# Point mutations in an antibody Fv designed against a DUF7673 family protein

The target is a DUF7673 family protein from Microbulbifer.

Target sequence: MSSFSPIQSVDTLLTVANGYSGASAIAAQVLLSAWNSNDFTVPVAELALLDGDNDQHALNLITDKDPQNVIAHGEKKFRTLCVEWSHLETQRKGTV

Starting Fv, with heavy (HC) and light (LC) chains each numbered sequentially: VH: EVQLVESGGGLVQPGGSLRLSCAASGFTLRLYLMHWVRQAPGKGLEWVASIFKFLSDTSYADSVKGRFTISADTSKNTAYLQMNSLRAEDTAVYYCARQDKRGLEYWGQGTLVTVSS VL: DIQMTQSPSSLSASVGDRVTITCRASQSVENRLAWYQQKPGKAPKLLIYSASNLQSGVPSRFSGSRSGTDFTLTISSLQPEDFATYYCQQYDDILLTFGQGTKVEIK

Predicted starting complex, target first:
Amino acid sequence: MSSFSPIQSVDTLLTVANGYSGASAIAAQVLLSAWNSNDFTVPVAELALLDGDNDQHALNLITDKDPQNVIAHGEKKFRTLCVEWSHLETQRKGTV
Amino acid sequence: EVQLVESGGGLVQPGGSLRLSCAASGFTLRLYLMHWVRQAPGKGLEWVASIFKFLSDTSYADSVKGRFTISADTSKNTAYLQMNSLRAEDTAVYYCARQDKRGLEYWGQGTLVTVSS
Amino acid sequence: DIQMTQSPSSLSASVGDRVTITCRASQSVENRLAWYQQKPGKAPKLLIYSASNLQSGVPSRFSGSRSGTDFTLTISSLQPEDFATYYCQQYDDILLTFGQGTKVEIK
């Protein structure tokens, strides 16, 4: 099994999240949960819906023990992603 | 159903102040990037200000910096535009809009601000 | 700031005509370009998002395309309800910018 760098995984998942599919939403949840775990979560079973190596990229990011370089690498893109997908966590939790 | 309702427009003298409200329903306003966009009579659309309360981010067009303040009250699910030192060129219909991955998908119907002596 | 240069500023056309409106961004906005329709006294209505994706409920005669920083809105066969003003708008930056608008009038 190939090992991916956390930065490669961020860039790959950002490309997936740029789409409009269910996989895009899952990729966005993974990225946002790594960036801001207090406000975003990802259902573990949904990771299985990612195609190709994308499930491995998700796991690589989730298990990263020192995410600060990853967060700094993608900070502008994470803010854009947050704007585009911010409704996922609140809508799924049923916040009024 | 997502709805945005602006209010607070009216007639005001130059140098005066008004506060516009954008009441949101059908979604949690704090979680979305919200904009004020204005349109002077017979003119095009001009972006004015944005708030993303979730990240505590605000932004303003150069034409209004220092005079206008955008804010939001999460308990009332409402965004505000405080407009001070109003000028004749601020006369416009003011819209609030919600941005998502599809741009400005939802707009209010607008509120008219007229600045005239 | 990202400048959006839209042309033409107005055009006259007949029902059934193909209408093309263009918009150029001063720098890359990727695909985060939207097109809006506005009728007098109404709020703008989203037609096209992500440069080429048709919004739900919008007739298929509307289409959008991108070539680099050049974007095009096409109405394949103009209908009476399409006489309106059209705006492009980038949303790649938090500082939004609109094109100047194109008024489509009946000939």

Every structure and outcome here is a model's prediction, with nothing measured in the lab.

## Round 1: HC L55Y

Predicted binding after HC L55Y is weaker than in the starting design. The original leucine, in CDR-H2, packs against target W35, R79 and C82. With tyrosine, the model cannot place the antibody reliably. A rigid ring tipped with a hydroxyl may be too large for a site that accommodates a branched aliphatic side chain. The starting design remains the running best.

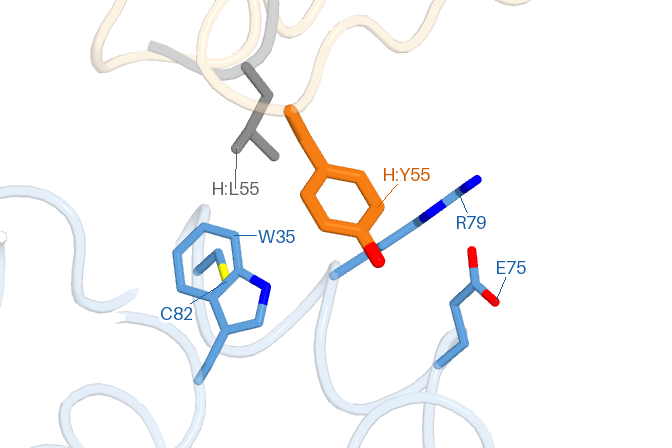
HC L55Y, with the old side chain in gray, the new one in orange, and target W35, E75, R79 and C82 in blue. Each close-up shows one of several predicted models, with close polar atoms joined by dashes; the text goes by what most predictions agree on, which may be fewer bonds.

## Round 2: HC L55F

Per the model, binding after HC L55F moves downward relative to the running best. Phenylalanine offers target W35, R79 and C82 a ring without the hydroxyl, yet the binding mode is again uncertain. Since both aromatics lose ground, the likelier problem is the size or shape of the ring. HC L55 stays.

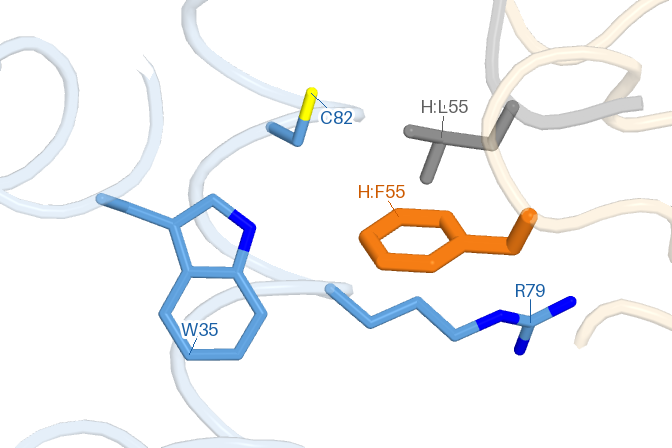
HC L55F with target W35, R79 and C82.

## Round 3: LC N53R

LC N53R is likely a large improvement. The asparagine, in CDR-L2, only grazes target Y20, a loop residue, whereas arginine packs against it. Arginine's longer chain and flat, charged guanidinium group are well suited to lying along an aromatic ring, which plausibly explains the gain. The mutation joins the running best.

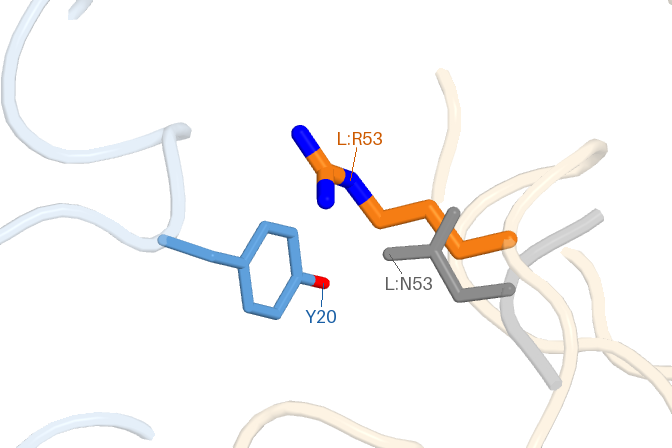
LC N53R with target Y20.

## Round 4: HC F52W

In the prediction, the HC F52W variant seems to bind much less strongly than the running best. The CDR-H2 phenylalanine rests on C82 and V83 of a target helix, and the tryptophan variant has no dependable pose. Both residues are aromatic and hydrophobic, so the loss suggests a snug fit with little room for the larger indole. HC F52 is retained.

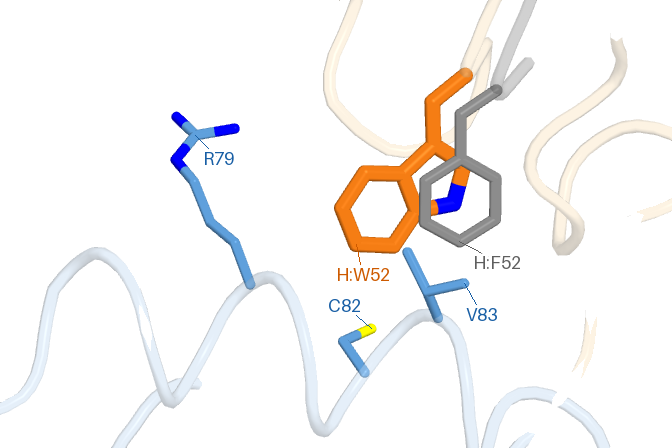
HC F52W with target R79, C82 and V83.

## Round 5: LC Y49Q

The modelled complex with the LC Y49Q variant is far less tight than that of the running best. Although it is a framework residue, LC Y49 packs against target Y20. With glutamine, the arrangement of the complex becomes uncertain. A flexible, polar amide is probably a poor substitute for the broad surface of a ring, and the tyrosine is kept.

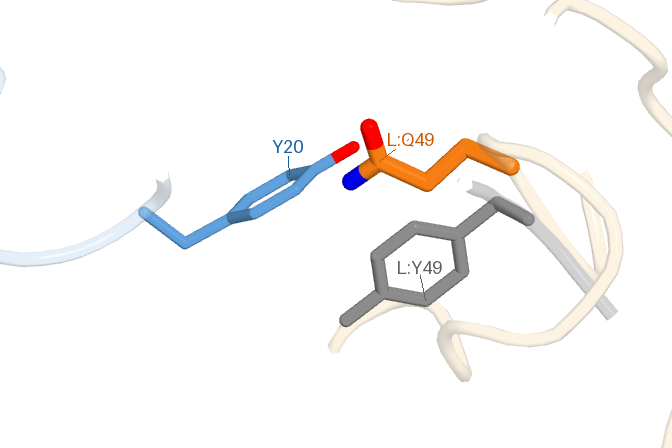
LC Y49Q with target Y20.

## Round 6: HC R30N

In short, the prediction for HC R30N is much worse. In the running best, this CDR-H1 arginine forms a salt bridge with target E89. The variant gives no trustworthy pose, but asparagine is neutral and much shorter, so loss of the charge pair is a reasonable explanation. HC R30 remains.

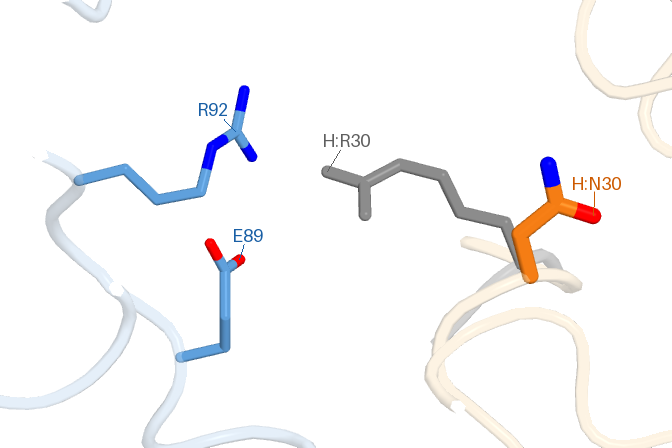
HC R30N laid onto the earlier design's pose, with target E89 and R92.

## Round 7: HC L31N

Computed binding after HC L31N is stronger. The CDR-H1 leucine contributes only a hydrogen bond from its backbone to target S86. Asparagine keeps that bond, adds hydrogen bonds to the target's S86 backbone and to E89, and packs against S86 and H87. Nearby, HC Y32 regains the contact with target H87 that it has in the starting design, and HC F54 gains packing against target S86.

A small amide that both donates and accepts hydrogen bonds appears to suit this polar patch better than a hydrocarbon does. The running best now carries HC L31N and LC N53R.

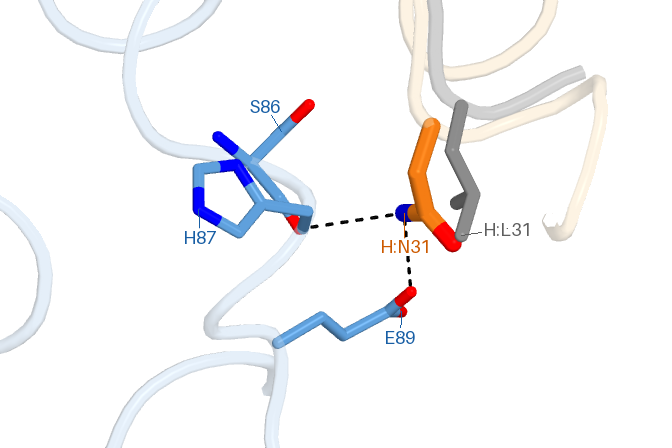
HC L31N with target S86, H87 and E89.

## Round 8: HC K101Y

According to the model, binding after HC K101Y drops sharply from the running best. This CDR-H3 lysine ties two parts of the target together. It hydrogen bonds to the backbone of A17 and N18, bonds through its own backbone to Y20, packs against Y20, E84 and W85, and forms a salt bridge with E84.

The tyrosine variant cannot be positioned with confidence. A bulky, neutral ring presumably cannot replace a slender cation among backbone carbonyls and a carboxylate. The lysine stays.

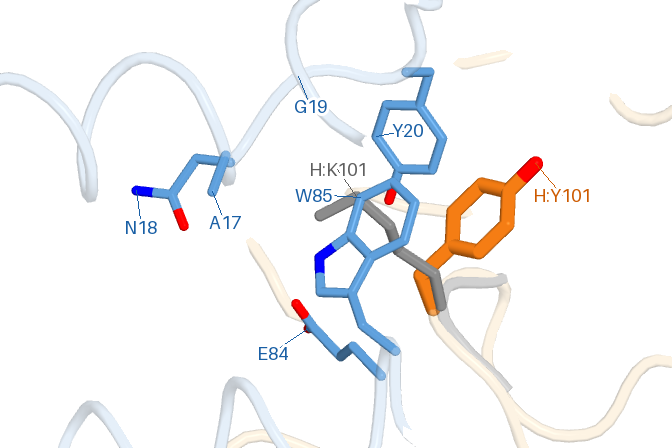
HC K101Y laid onto the earlier design's pose, with target A17, N18, G19, Y20, E84 and W85.

## Round 9: LC R53V

LC R53V is likely a setback. Arginine lies against target Y20, while valine makes no consistent contact with the target. Together with the marginal contact of the original asparagine, this suggests that the position needs reach, which a short side chain lacks whether polar or hydrophobic. LC R53 is kept.

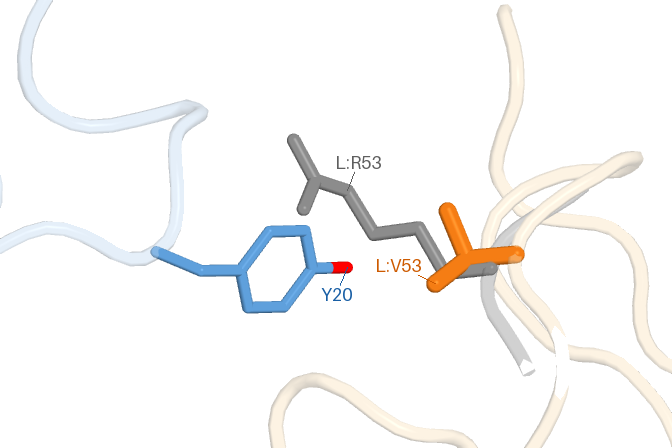
LC R53V with target Y20.

## Round 10: LC Y49M

The LC Y49M variant appears, by computation, to bind far less strongly than the running best. Tyrosine's packing against target Y20 disappears, and methionine finds no lasting contact of its own. A new contact between HC F52 and target S86 does not compensate. With glutamine and methionine both faring badly, the aromatic ring seems to matter more than hydrophobicity alone. LC Y49 stays.

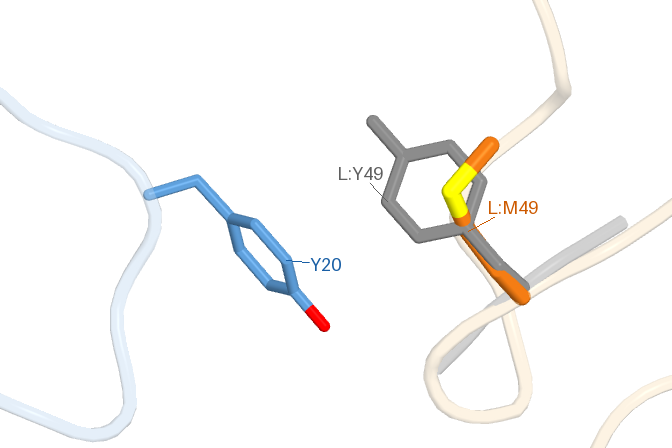
LC Y49M with target Y20.

## Round 11: LC I94K

The complex with the LC I94K variant is predicted to be tighter than that of the running best. The isoleucine, in CDR-L3, has no stable contact with the target, and lysine merely brushes target R79, so the position's own contacts do not explain the gain.

Elsewhere, LC D92 gains a salt bridge with target K76, and HC F54 gains packing against target W35. The benefit may therefore be indirect, perhaps through a small shift in the loop or in how the Fv sits. LC I94K is carried forward with LC N53R and HC L31N.

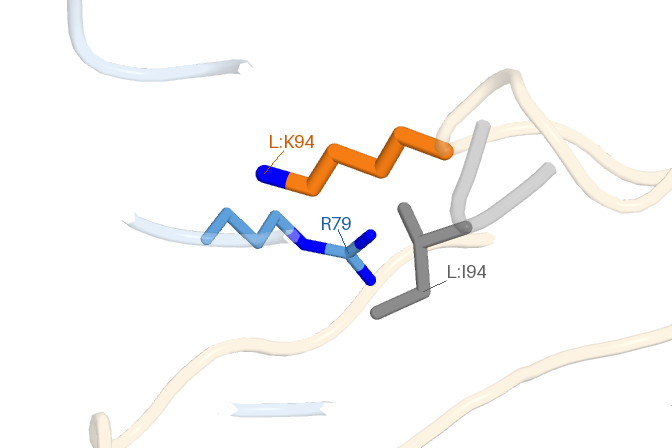
LC I94K with target R79.

## Round 12: HC N31Y

In a word, the computed result for HC N31Y is worse. Tyrosine keeps the bond from its backbone to target S86 and packs against S86 and T90, but it loses asparagine's hydrogen bonds to the S86 backbone and E89, along with the H87 contact.

The salt bridges from HC R30 to target E89 and from LC D92 to target K76 also disappear, and HC F54 trades target W35 for D39. Like leucine, tyrosine seems unable to reproduce the short-range polar bonding of the amide. HC N31 is retained.

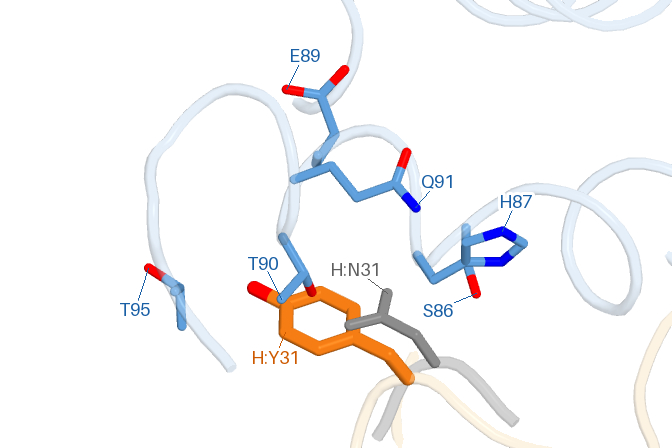
HC N31Y with target S86, H87, E89, T90, Q91 and T95.

## Round 13: HC K101R

Expected binding after HC K101R is about the same. Arginine reproduces the lysine's contacts, including the hydrogen bonds to the backbone of target A17, N18 and G19, the packing against Y20, E84 and W85, and the salt bridge with E84. The site apparently accepts either long, positively charged hydrogen bond donor. With no clear gain, the running best keeps lysine.

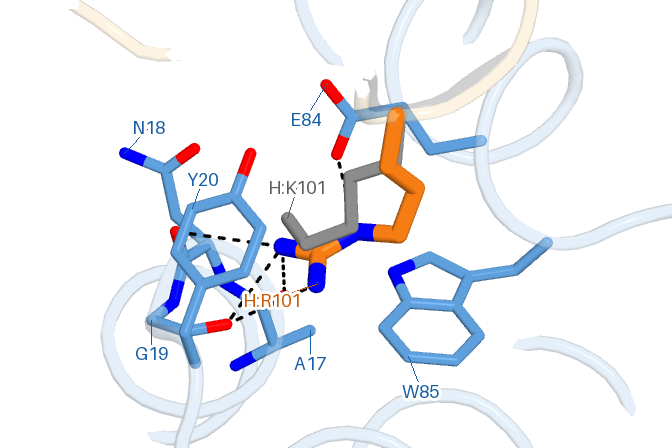
HC K101R with target A17, N18, G19, Y20, E84 and W85.

## Round 14: HC D57Q

Per the model, binding after HC D57Q moves neither clearly up nor down. The CDR-H2 aspartate forms a salt bridge with target R79, and glutamine replaces it with a hydrogen bond to the same residue. A neutral polar partner thus seems to serve about as well as a negative charge here. The running best keeps HC D57.

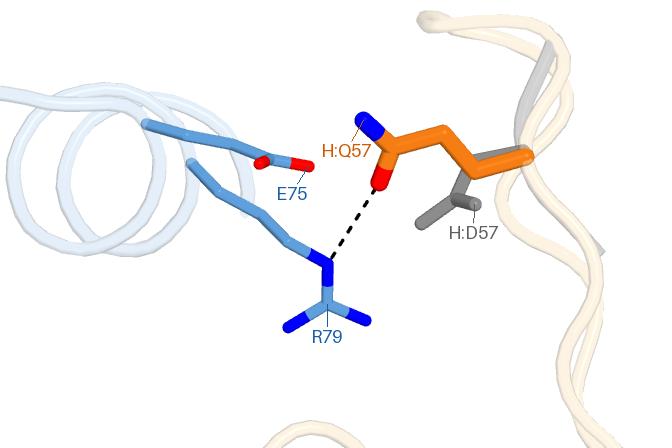
HC D57Q with target E75 and R79.

## Round 15: HC L33Y

HC L33Y is likely a major setback. The CDR-H1 leucine sits against target V83, which HC F52 also contacts, and with tyrosine the model settles on no convincing complex. As at HC positions 52 and 55, a larger side chain probably crowds a close fit against the target helix. HC L33 stays.

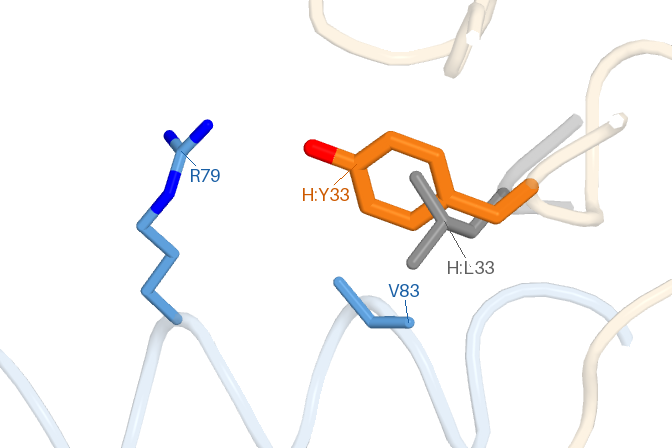
HC L33Y with target R79 and V83.

## Round 16: HC K101T

The model suggests that the HC K101T variant binds much less strongly than the running best. Lysine links the target's A17 to Y20 segment with E84 and W85, whereas the threonine variant has no reliable binding mode. Threonine can form hydrogen bonds, but it is short and neutral. Because tyrosine also fares badly and arginine is tolerated, positive charge on a long, flexible chain appears to be the requirement. HC K101 is kept.

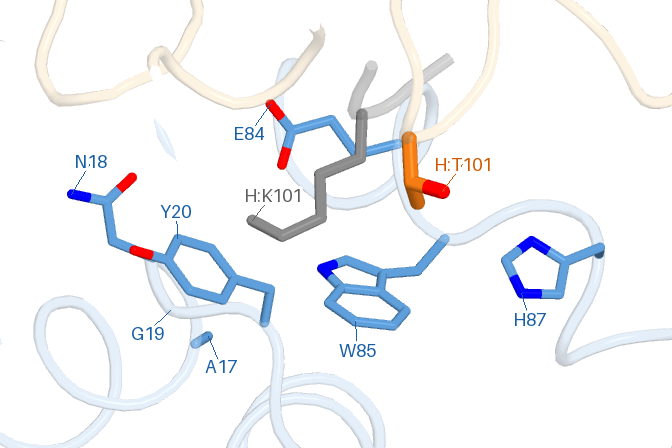
HC K101T with target A17, N18, G19, Y20, E84, W85 and H87.

## Final design

The overall best is the design from round 11, which combines HC L31N, LC N53R and LC I94K. Its predicted binding is far better than that of the starting design, and its interface is modelled with confidence.

Final sequence: VH: EVQLVESGGGLVQPGGSLRLSCAASGFTLRNYLMHWVRQAPGKGLEWVASIFKFLSDTSYADSVKGRFTISADTSKNTAYLQMNSLRAEDTAVYYCARQDKRGLEYWGQGTLVTVSS VL: DIQMTQSPSSLSASVGDRVTITCRASQSVENRLAWYQQKPGKAPKLLIYSASRLQSGVPSRFSGSRSGTDFTLTISSLQPEDFATYYCQQYDDKLLTFGQGTKVEIK

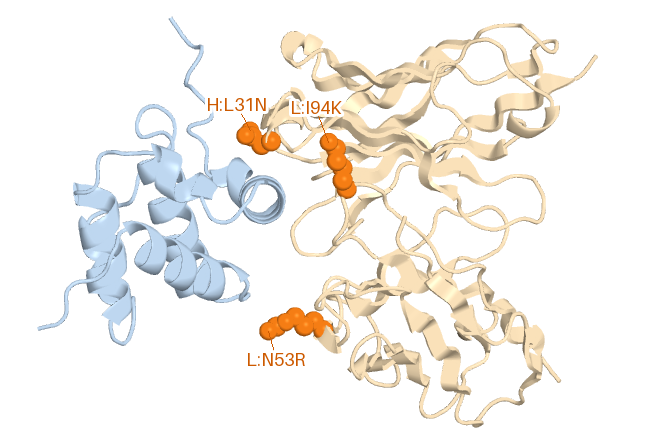
The whole final complex, with the target in pale blue, the binder in pale orange and the side chains that differ from the start as orange spheres.

## What this target wants from a binder

The predictions favor a long cation at HC 101, either lysine or arginine, to pair with target E84 and bond to the backbone of A17 to G19. Around target Y20, they favor tyrosine's ring at LC 49 and arginine's reach at LC 53. LC R32 also engages target N18 and E84, although no mutation tests its importance.

Along the helical face formed by target R79, C82 and V83, the preferred residues are the hydrophobic HC L33, F52 and L55, with HC F54 packing alongside. Either aspartate or glutamine at HC 57 serves as a partner for target R79. Near target S86, H87 and E89, the preference turns polar, with arginine at HC 30 and asparagine at HC 31. Lysine is favored over isoleucine at LC 94, possibly for indirect reasons.

The changes to avoid, according to the predictions, are larger aromatics at HC 33, 52 and 55, leucine or tyrosine at HC 31, neutral replacements at HC 30 and 101, loss of the ring at LC 49, and short side chains at LC 53.